Nanobody design against a BrnT family toxin

The surface this nanobody covers on its target, a BrnT family toxin from Acetobacteraceae, takes in the strand at the start of the chain, a helical stretch bearing an arginine and several hydrophobic side chains, and neighbouring strands and loops. All structures and outcomes here are computed predictions about that interface, not measurements.

Target sequence: MFDWDDAKSDRCFAERGFDFAYAARLFLGDVLERVDDRHDYGETRIQAAGQIDGRPFMVVYTQRDDVTWIISARFMHQKEWNRWQE

Starting nanobody: QVQLVESGGGSVQAGGSLRLSCAASGSGFSILISGWYRQAPGKQRELVAAITSSGGTDYADFVKGRFTISRDNAKNTVYLQMNSLKPEDTAVYYCKAVVQFRSQPLGRYTYWGQGTQVTVSS

Modelled complex:
Amino acid sequence: MFDWDDAKSDRCFAERGFDFAYAARLFLGDVLERVDDRHDYGETRIQAAGQIDGRPFMVVYTQRDDVTWIISARFMHQKEWNRWQE
Amino acid sequence: QVQLVESGGGSVQAGGSLRLSCAASGSGFSILISGWYRQAPGKQRELVAAITSSGGTDYADFVKGRFTISRDNAKNTVYLQMNSLKPEDTAVYYCKAVVQFRSQPLGRYTYWGQGTQVTVSS
């Protein structure tokens, strides 16, 4: 199941025009995944890259048992998306 | 291990309604997200509607206002209520589900149904 911090999702909606419920659509299609090792978060974070309505999109999540916990979500620049597909 | 079976397709006149069902069978899984897709002859398969485990829904522009996706978690079943059908809606409709197994919580597994024909005559 999906879950997230409601305040963080609301801030994403106010700042970016979509919430984490929208971002969850990413997982209906094919996604490319990498462990997010940019620093030590104290938990395993995973970057999932794919598309929503043909637009490149990124979700960072952590898996807590059967809960896919969404941490952040954004559209991707085309160059970034191209690098993920190499 | 998981099987999706669509039902509820058939022939209907323009302006009519159909309700498609997609039942998931098996054990030890939960559905993370489901979608209905359709494919007309000579065309690529396209998303019609999607629903998440948290109840979020989304619809393709061509079907907004006419179709409603819903789910019954107790039955592991996803529905597509199709109203005001048009001949352009004629296609094979496919259910897709992305699931998580309790034994492999980091894994996501995709399943498709066999398809059900919807034919809308003028």

Numbering runs sequentially along each chain, without an antibody scheme. At the start, the binder's CDR1 lies against target M1, F2, F27 and L28. CDR2 meets target M1, F2 and R25, while CDR3 reaches target F27, L28, E33, Y61, Q63 and T68. Every substitution is in the binder, and each mutant is built on and compared with the running best, initially the starting design.

1. Q: What does D58->K in CDR2 do? A: It brings a large predicted loss. Binder D58 forms a salt bridge with target R25, though it also sits near the like charge of target D53. With lysine, the complex cannot be modelled reliably. A positive side chain beside R25 probably meets repulsion.

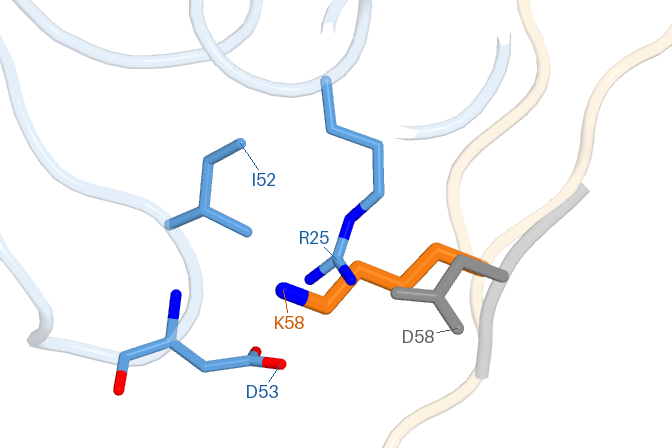
D58->K on the earlier design's pose near target R25 and D53, with the old side chain gray, the new one orange and target residues blue. Dashes in these pictures mark polar contacts in a single prediction; the text counts only contacts that most of the models share.

2. Q: How does P105->I in CDR3 fare? A: The modelled interaction is essentially unchanged, and the starting design stays. Proline grazes target Q63 and D65, and isoleucine grazes only Q63, so there seems little here for a hydrophobic group to bury. Binder Q100 loses its hydrogen bond to target T68 at no evident cost.

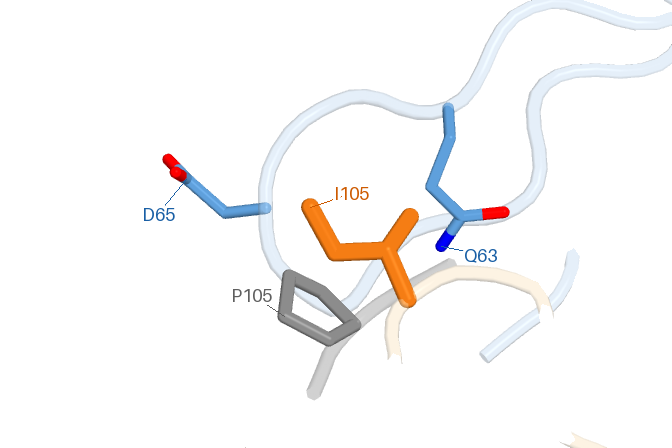
P105->I with target Q63 and D65.

3. Q: What comes of G35->L/D58->R? A: The modelled interaction gets much weaker, with no dependable placement of the binder. G35 in CDR1 only brushes target L28, and leucine may not fit there. Arginine at 58, like lysine, would set a positive charge against target R25. Either substitution could be responsible.

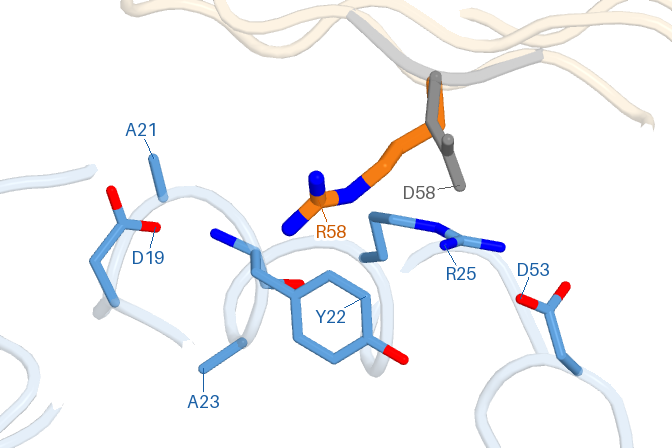
D58->R on the earlier design's pose, with target Y22, R25 and D53.

4. Q: What happens with R108->L in CDR3? A: The predicted loss is large. Binder R108 rests against target F27, forms a salt bridge with E33 and hydrogen-bonds to Y61. Leucine could offer hydrophobic contact but neither polar interaction, which may be why no credible complex emerges.

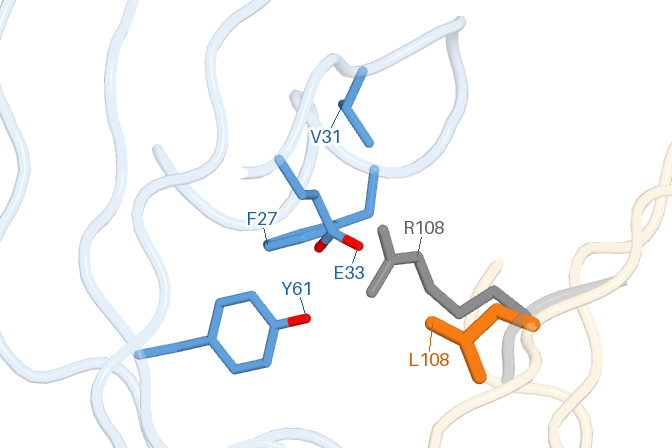
R108->L on the earlier design's pose, with target F27, E33 and Y61.

5. Q: And L32->E/S53->V? A: Predicted binding falls sharply, and the binder's position becomes uncertain. In the running best, L32 in CDR1 covers target M1 and F2, while S53 in CDR2 contacts M1 and hydrogen-bonds to the F2 backbone. The pair puts a charge on a hydrophobic patch and removes a hydroxyl, and the two effects cannot be separated.

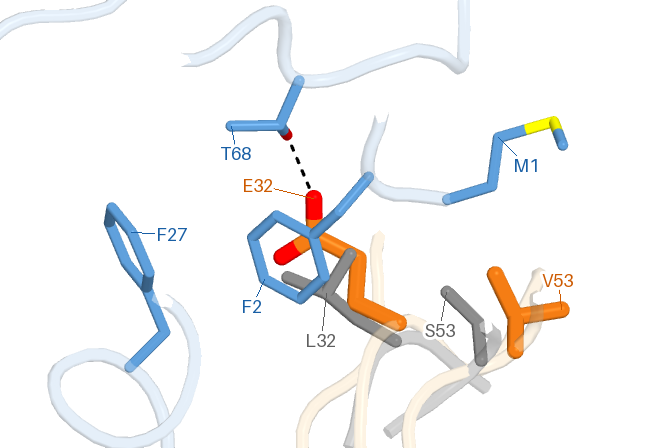
L32->E/S53->V with target M1, F2 and F27.

6. Q: What is the effect of I33->L in CDR1? A: The modelled interaction gets weaker. Leucine keeps isoleucine's contacts with target F27 and L28 and adds F2, while binder Q100 loses its bond to target T68. That bond also disappears harmlessly with P105->I, so the contacts do not readily explain the result.

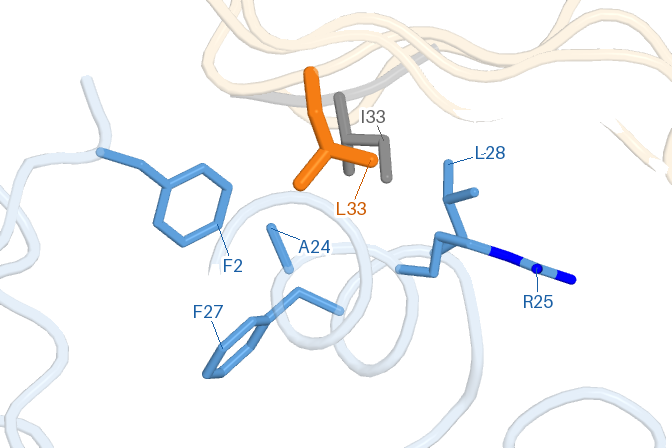
I33->L with target F2, F27 and L28.

7. Q: Where does D58->S/T110->D lead? A: To a predicted gain, making this mutant the running best. Serine stays against target R25 and replaces the salt bridge with a hydrogen bond, perhaps avoiding repulsion from target D53. In CDR3, D110 skims target L28, where threonine has no lasting contact. Binder I33 also picks up target F2 and A24, and framework L47 picks up R25. This mutant alone cannot divide the credit between its substitutions.

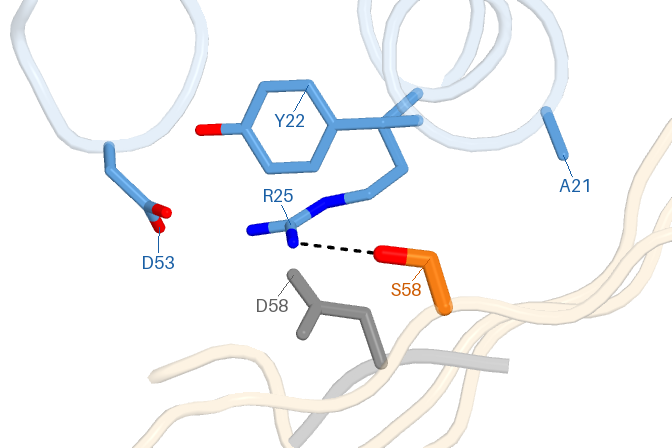
D58->S with target A21, Y22, R25 and D53.

8. Q: What does S53->R in CDR2 do? A: It makes the modelled interaction far weaker, leaving no trustworthy complex. Serine sits close enough to the target's first strand to touch M1 and bond to the F2 backbone. A long, charged arginine probably cannot occupy that small polar site.

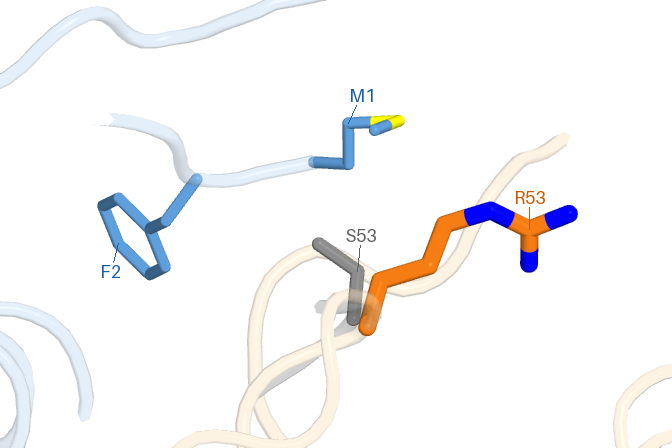
S53->R with target M1 and F2.

9. Q: How does I33->S/T52->A turn out? A: A large loss is predicted, and the binder finds no convincing position. Its I33 lies against target F2, A24 and L28, and T52 in CDR2 also meets F2. Shrinking both side chains plausibly strips hydrophobic cover from this patch, though their separate shares are unknown.

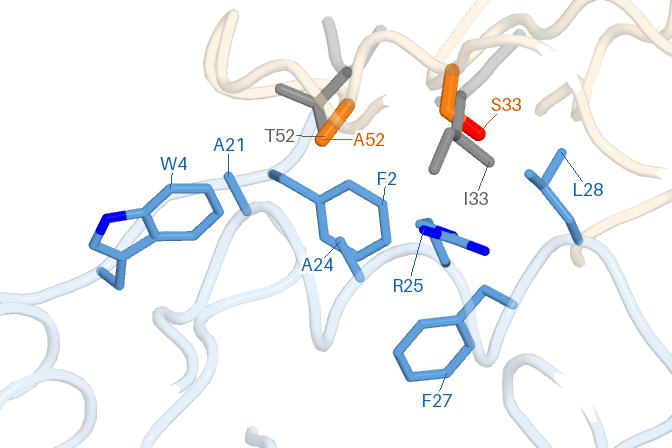
I33->S/T52->A on the earlier design's pose, with target F2, W4, A24 and L28.

10. Q: What about T52->V? A: The modelled interaction gets stronger, and V52 joins the running best. Valine keeps threonine's contact with target F2 and adds W4. The two side chains have nearly the same shape, but valine has a methyl in place of the hydroxyl, which likely suits these aromatic neighbours better.

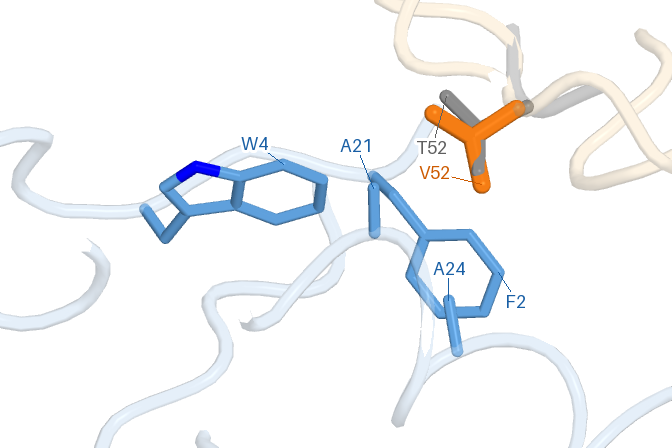
T52->V with target F2 and W4.

11. Q: What follows from S53->V/T57->M, both in CDR2? A: A large predicted loss. V53 still touches target M1 but lacks serine's hydrogen bond to the F2 backbone, while M57 only grazes target A21, as threonine does. Binder A50 loses contact with target R25, and binder Q100 loses a bond it now makes to the M1 backbone. The change at 53 is the likelier cause, but is not isolated.

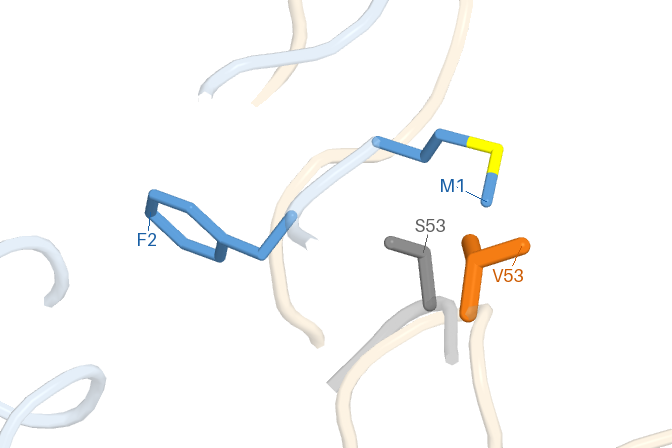
S53->V with target M1 and F2.

12. Q: How does A50->L/S53->T in CDR2 fare? A: Predicted binding is much weaker. L50 keeps alanine's contact with target R25 and reaches L28, but T53 touches M1 without bonding to the F2 backbone, despite having a hydroxyl. Binder I33 shifts from target A24 to F27, and binder Q100 loses its bond to M1. Added bulk at either position may nudge the loops out of place.

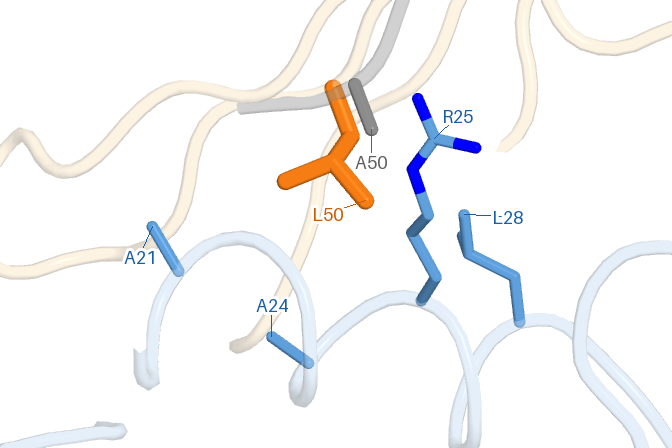
A50->L with target A24, R25 and L28.

13. Q: What does P105->N/G107->E in CDR3 bring? A: A predicted gain, and both substitutions enter the running best. Proline's faint contacts with target Q63 and D65 vanish, and neither new residue touches the target consistently, nor does the original glycine. Binder Q100 also loses its bond to the M1 backbone. The contacts do not explain the gain, and an effect on loop shape is only a guess.

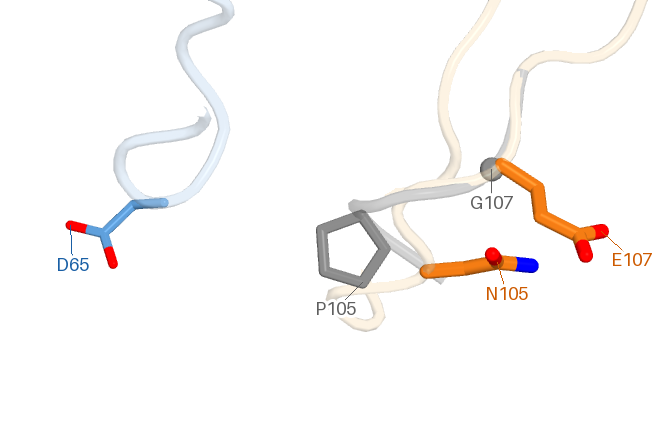
P105->N/G107->E with target D65.

14. Q: What happens with K96->I/R108->L in CDR3? A: The modelled interaction weakens greatly, and no reliable complex forms. Isoleucine has no side-chain donor to replace the hydrogen bond from binder K96 to the target L28 backbone, and leucine cannot serve target E33 or Y61. Since R108->L alone brings a large predicted loss, this says little about K96.

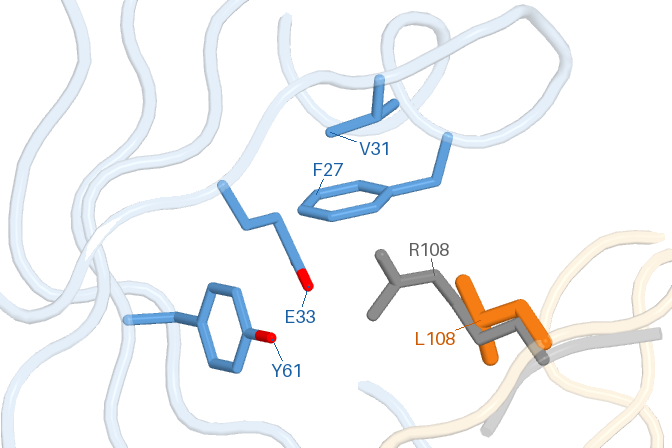
R108->L on the earlier design's pose, with target F27, V31, E33 and Y61.

15. Q: And L32->R/S54->L? A: The prediction is a large loss, with the binder's placement unresolved. Arginine puts a charge where binder L32 covers target M1 and F2. In CDR2, S54 hydrogen-bonds to the F2 backbone in the running best, which a leucine side chain cannot do. Either change might unsettle the hold on this strand.

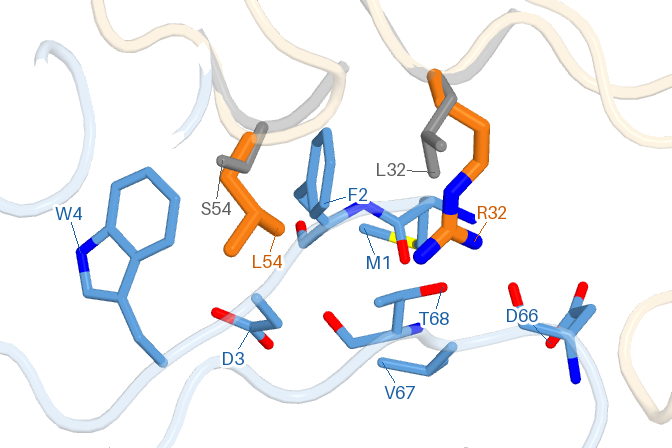
L32->R/S54->L on the earlier design's pose, with target M1, F2, D3 and W4.

16. Q: What does S58->D, a return to the starting residue, do? A: The modelled interaction gets much weaker. Aspartate restores the salt bridge with target R25 and adds contact with Y22, but binder A50 loses R25 and binder S54 loses its bond to the target F2 backbone. This isolates serine's advantage in the running best. Given the lysine and arginine mutants too, a small neutral residue seems to seat CDR2 better than either charge.

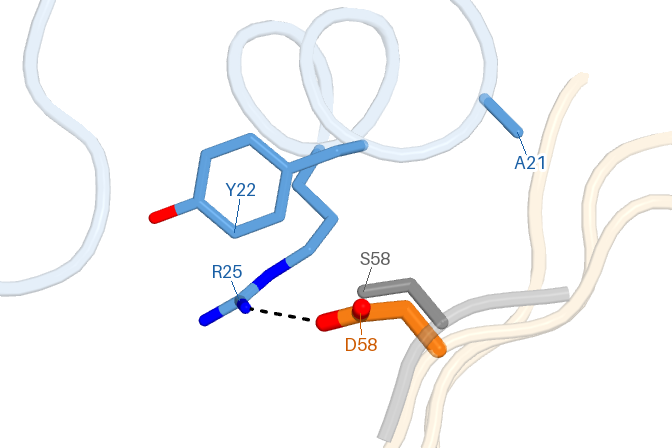
S58->D with target A21, Y22 and R25.

17. Q: What comes of I33->F/R108->L? A: Predicted binding drops steeply, and the complex cannot be modelled with any certainty. Phenylalanine may crowd the space binder I33 fills between target F2, A24 and L28. However, R108->L again removes the partner of target E33 and Y61, and could account for the result by itself.

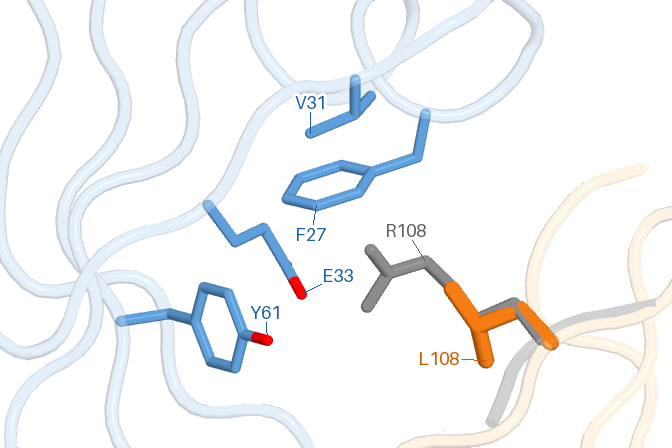
R108->L on the earlier design's pose, beside target F27, E33 and Y61.

18. Q: How does S53->V/K96->M turn out? A: It gives a large predicted loss and no settled binding position. Binder S53 and K96 bond to the target backbone at F2 and L28 respectively, and neither new side chain can donate such a bond. Methionine has roughly lysine's reach, but with valine also present its own effect is unknown.

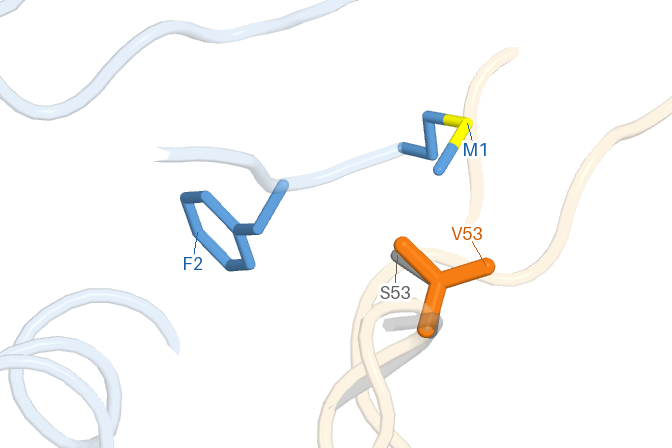
S53->V on the earlier design's pose, with target M1 and F2.

19. Q: What is the effect of R108->N? A: The modelled interaction is far weaker. Asparagine only brushes target F27, and the salt bridge to E33 and hydrogen bond to Y61 are gone. Taken with leucine, this suggests that neither hydrophobicity nor polarity alone is enough, and that the site calls for arginine's length and charge.

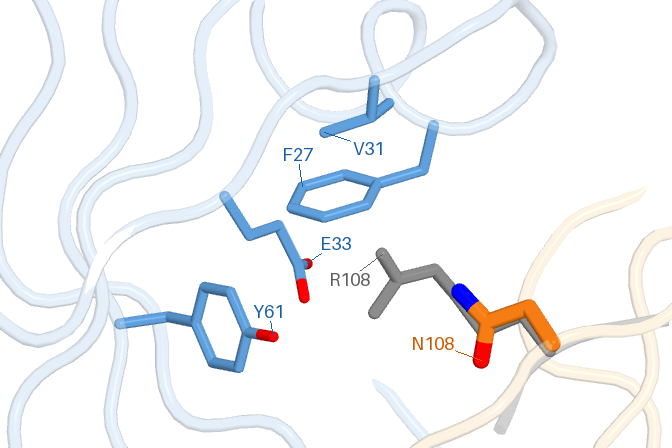
R108->N with target F27, E33 and Y61.

The best design overall is mutant 13, which carries T52->V/D58->S/P105->N/G107->E/T110->D. Its interface is modelled with confidence, and its predicted binding is far stronger than that of the starting design.

Final nanobody: QVQLVESGGGSVQAGGSLRLSCAASGSGFSILISGWYRQAPGKQRELVAAIVSSGGTSYADFVKGRFTISRDNAKNTVYLQMNSLKPEDTAVYYCKAVVQFRSQNLERYDYWGQGTQVTVSS

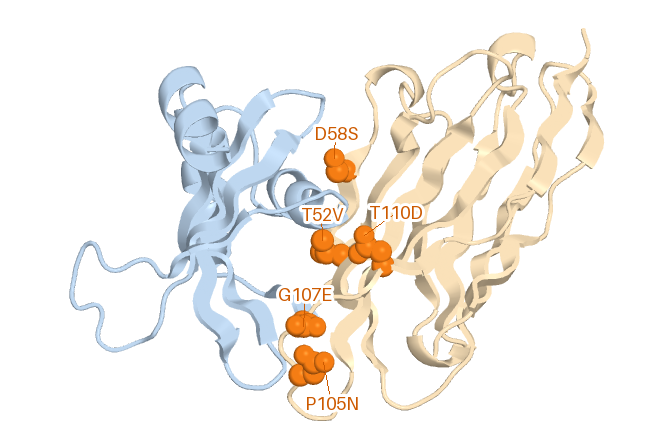
The whole final complex, with the target pale blue, the binder pale orange and side chains that differ from the start as orange spheres.

The predictions favor hydrophobic cover for target M1, F2, W4, A24 and L28, supplied by binder L32, I33, V52 and V98. Valine is preferred to threonine at 52, and isoleucine to leucine at 33. Beside this patch, they favor small hydrogen-bonding side chains, with binder S53 and S54 meeting the target F2 backbone and S58 meeting target R25, which binder L47 and A50 also contact. In CDR3 they favor R108, which engages target F27, E33 and Y61 together, while binder K96 bonds to the target L28 backbone and L106 rests against target Q63. The evidence for L32, S54 and K96 is less direct, since they are only changed in pairs, and L47, V98 and L106 are never varied.

The predictions argue against either charge at binder position 58, anything bulkier than serine at 53, and shorter, uncharged replacements for R108. Binder positions 105, 107 and 110 accept polar or acidic residues while making little contact. An added contact, even a salt bridge, is not enough for a predicted gain on this target, particularly when hydrogen bonds to the F2 backbone are lost alongside it.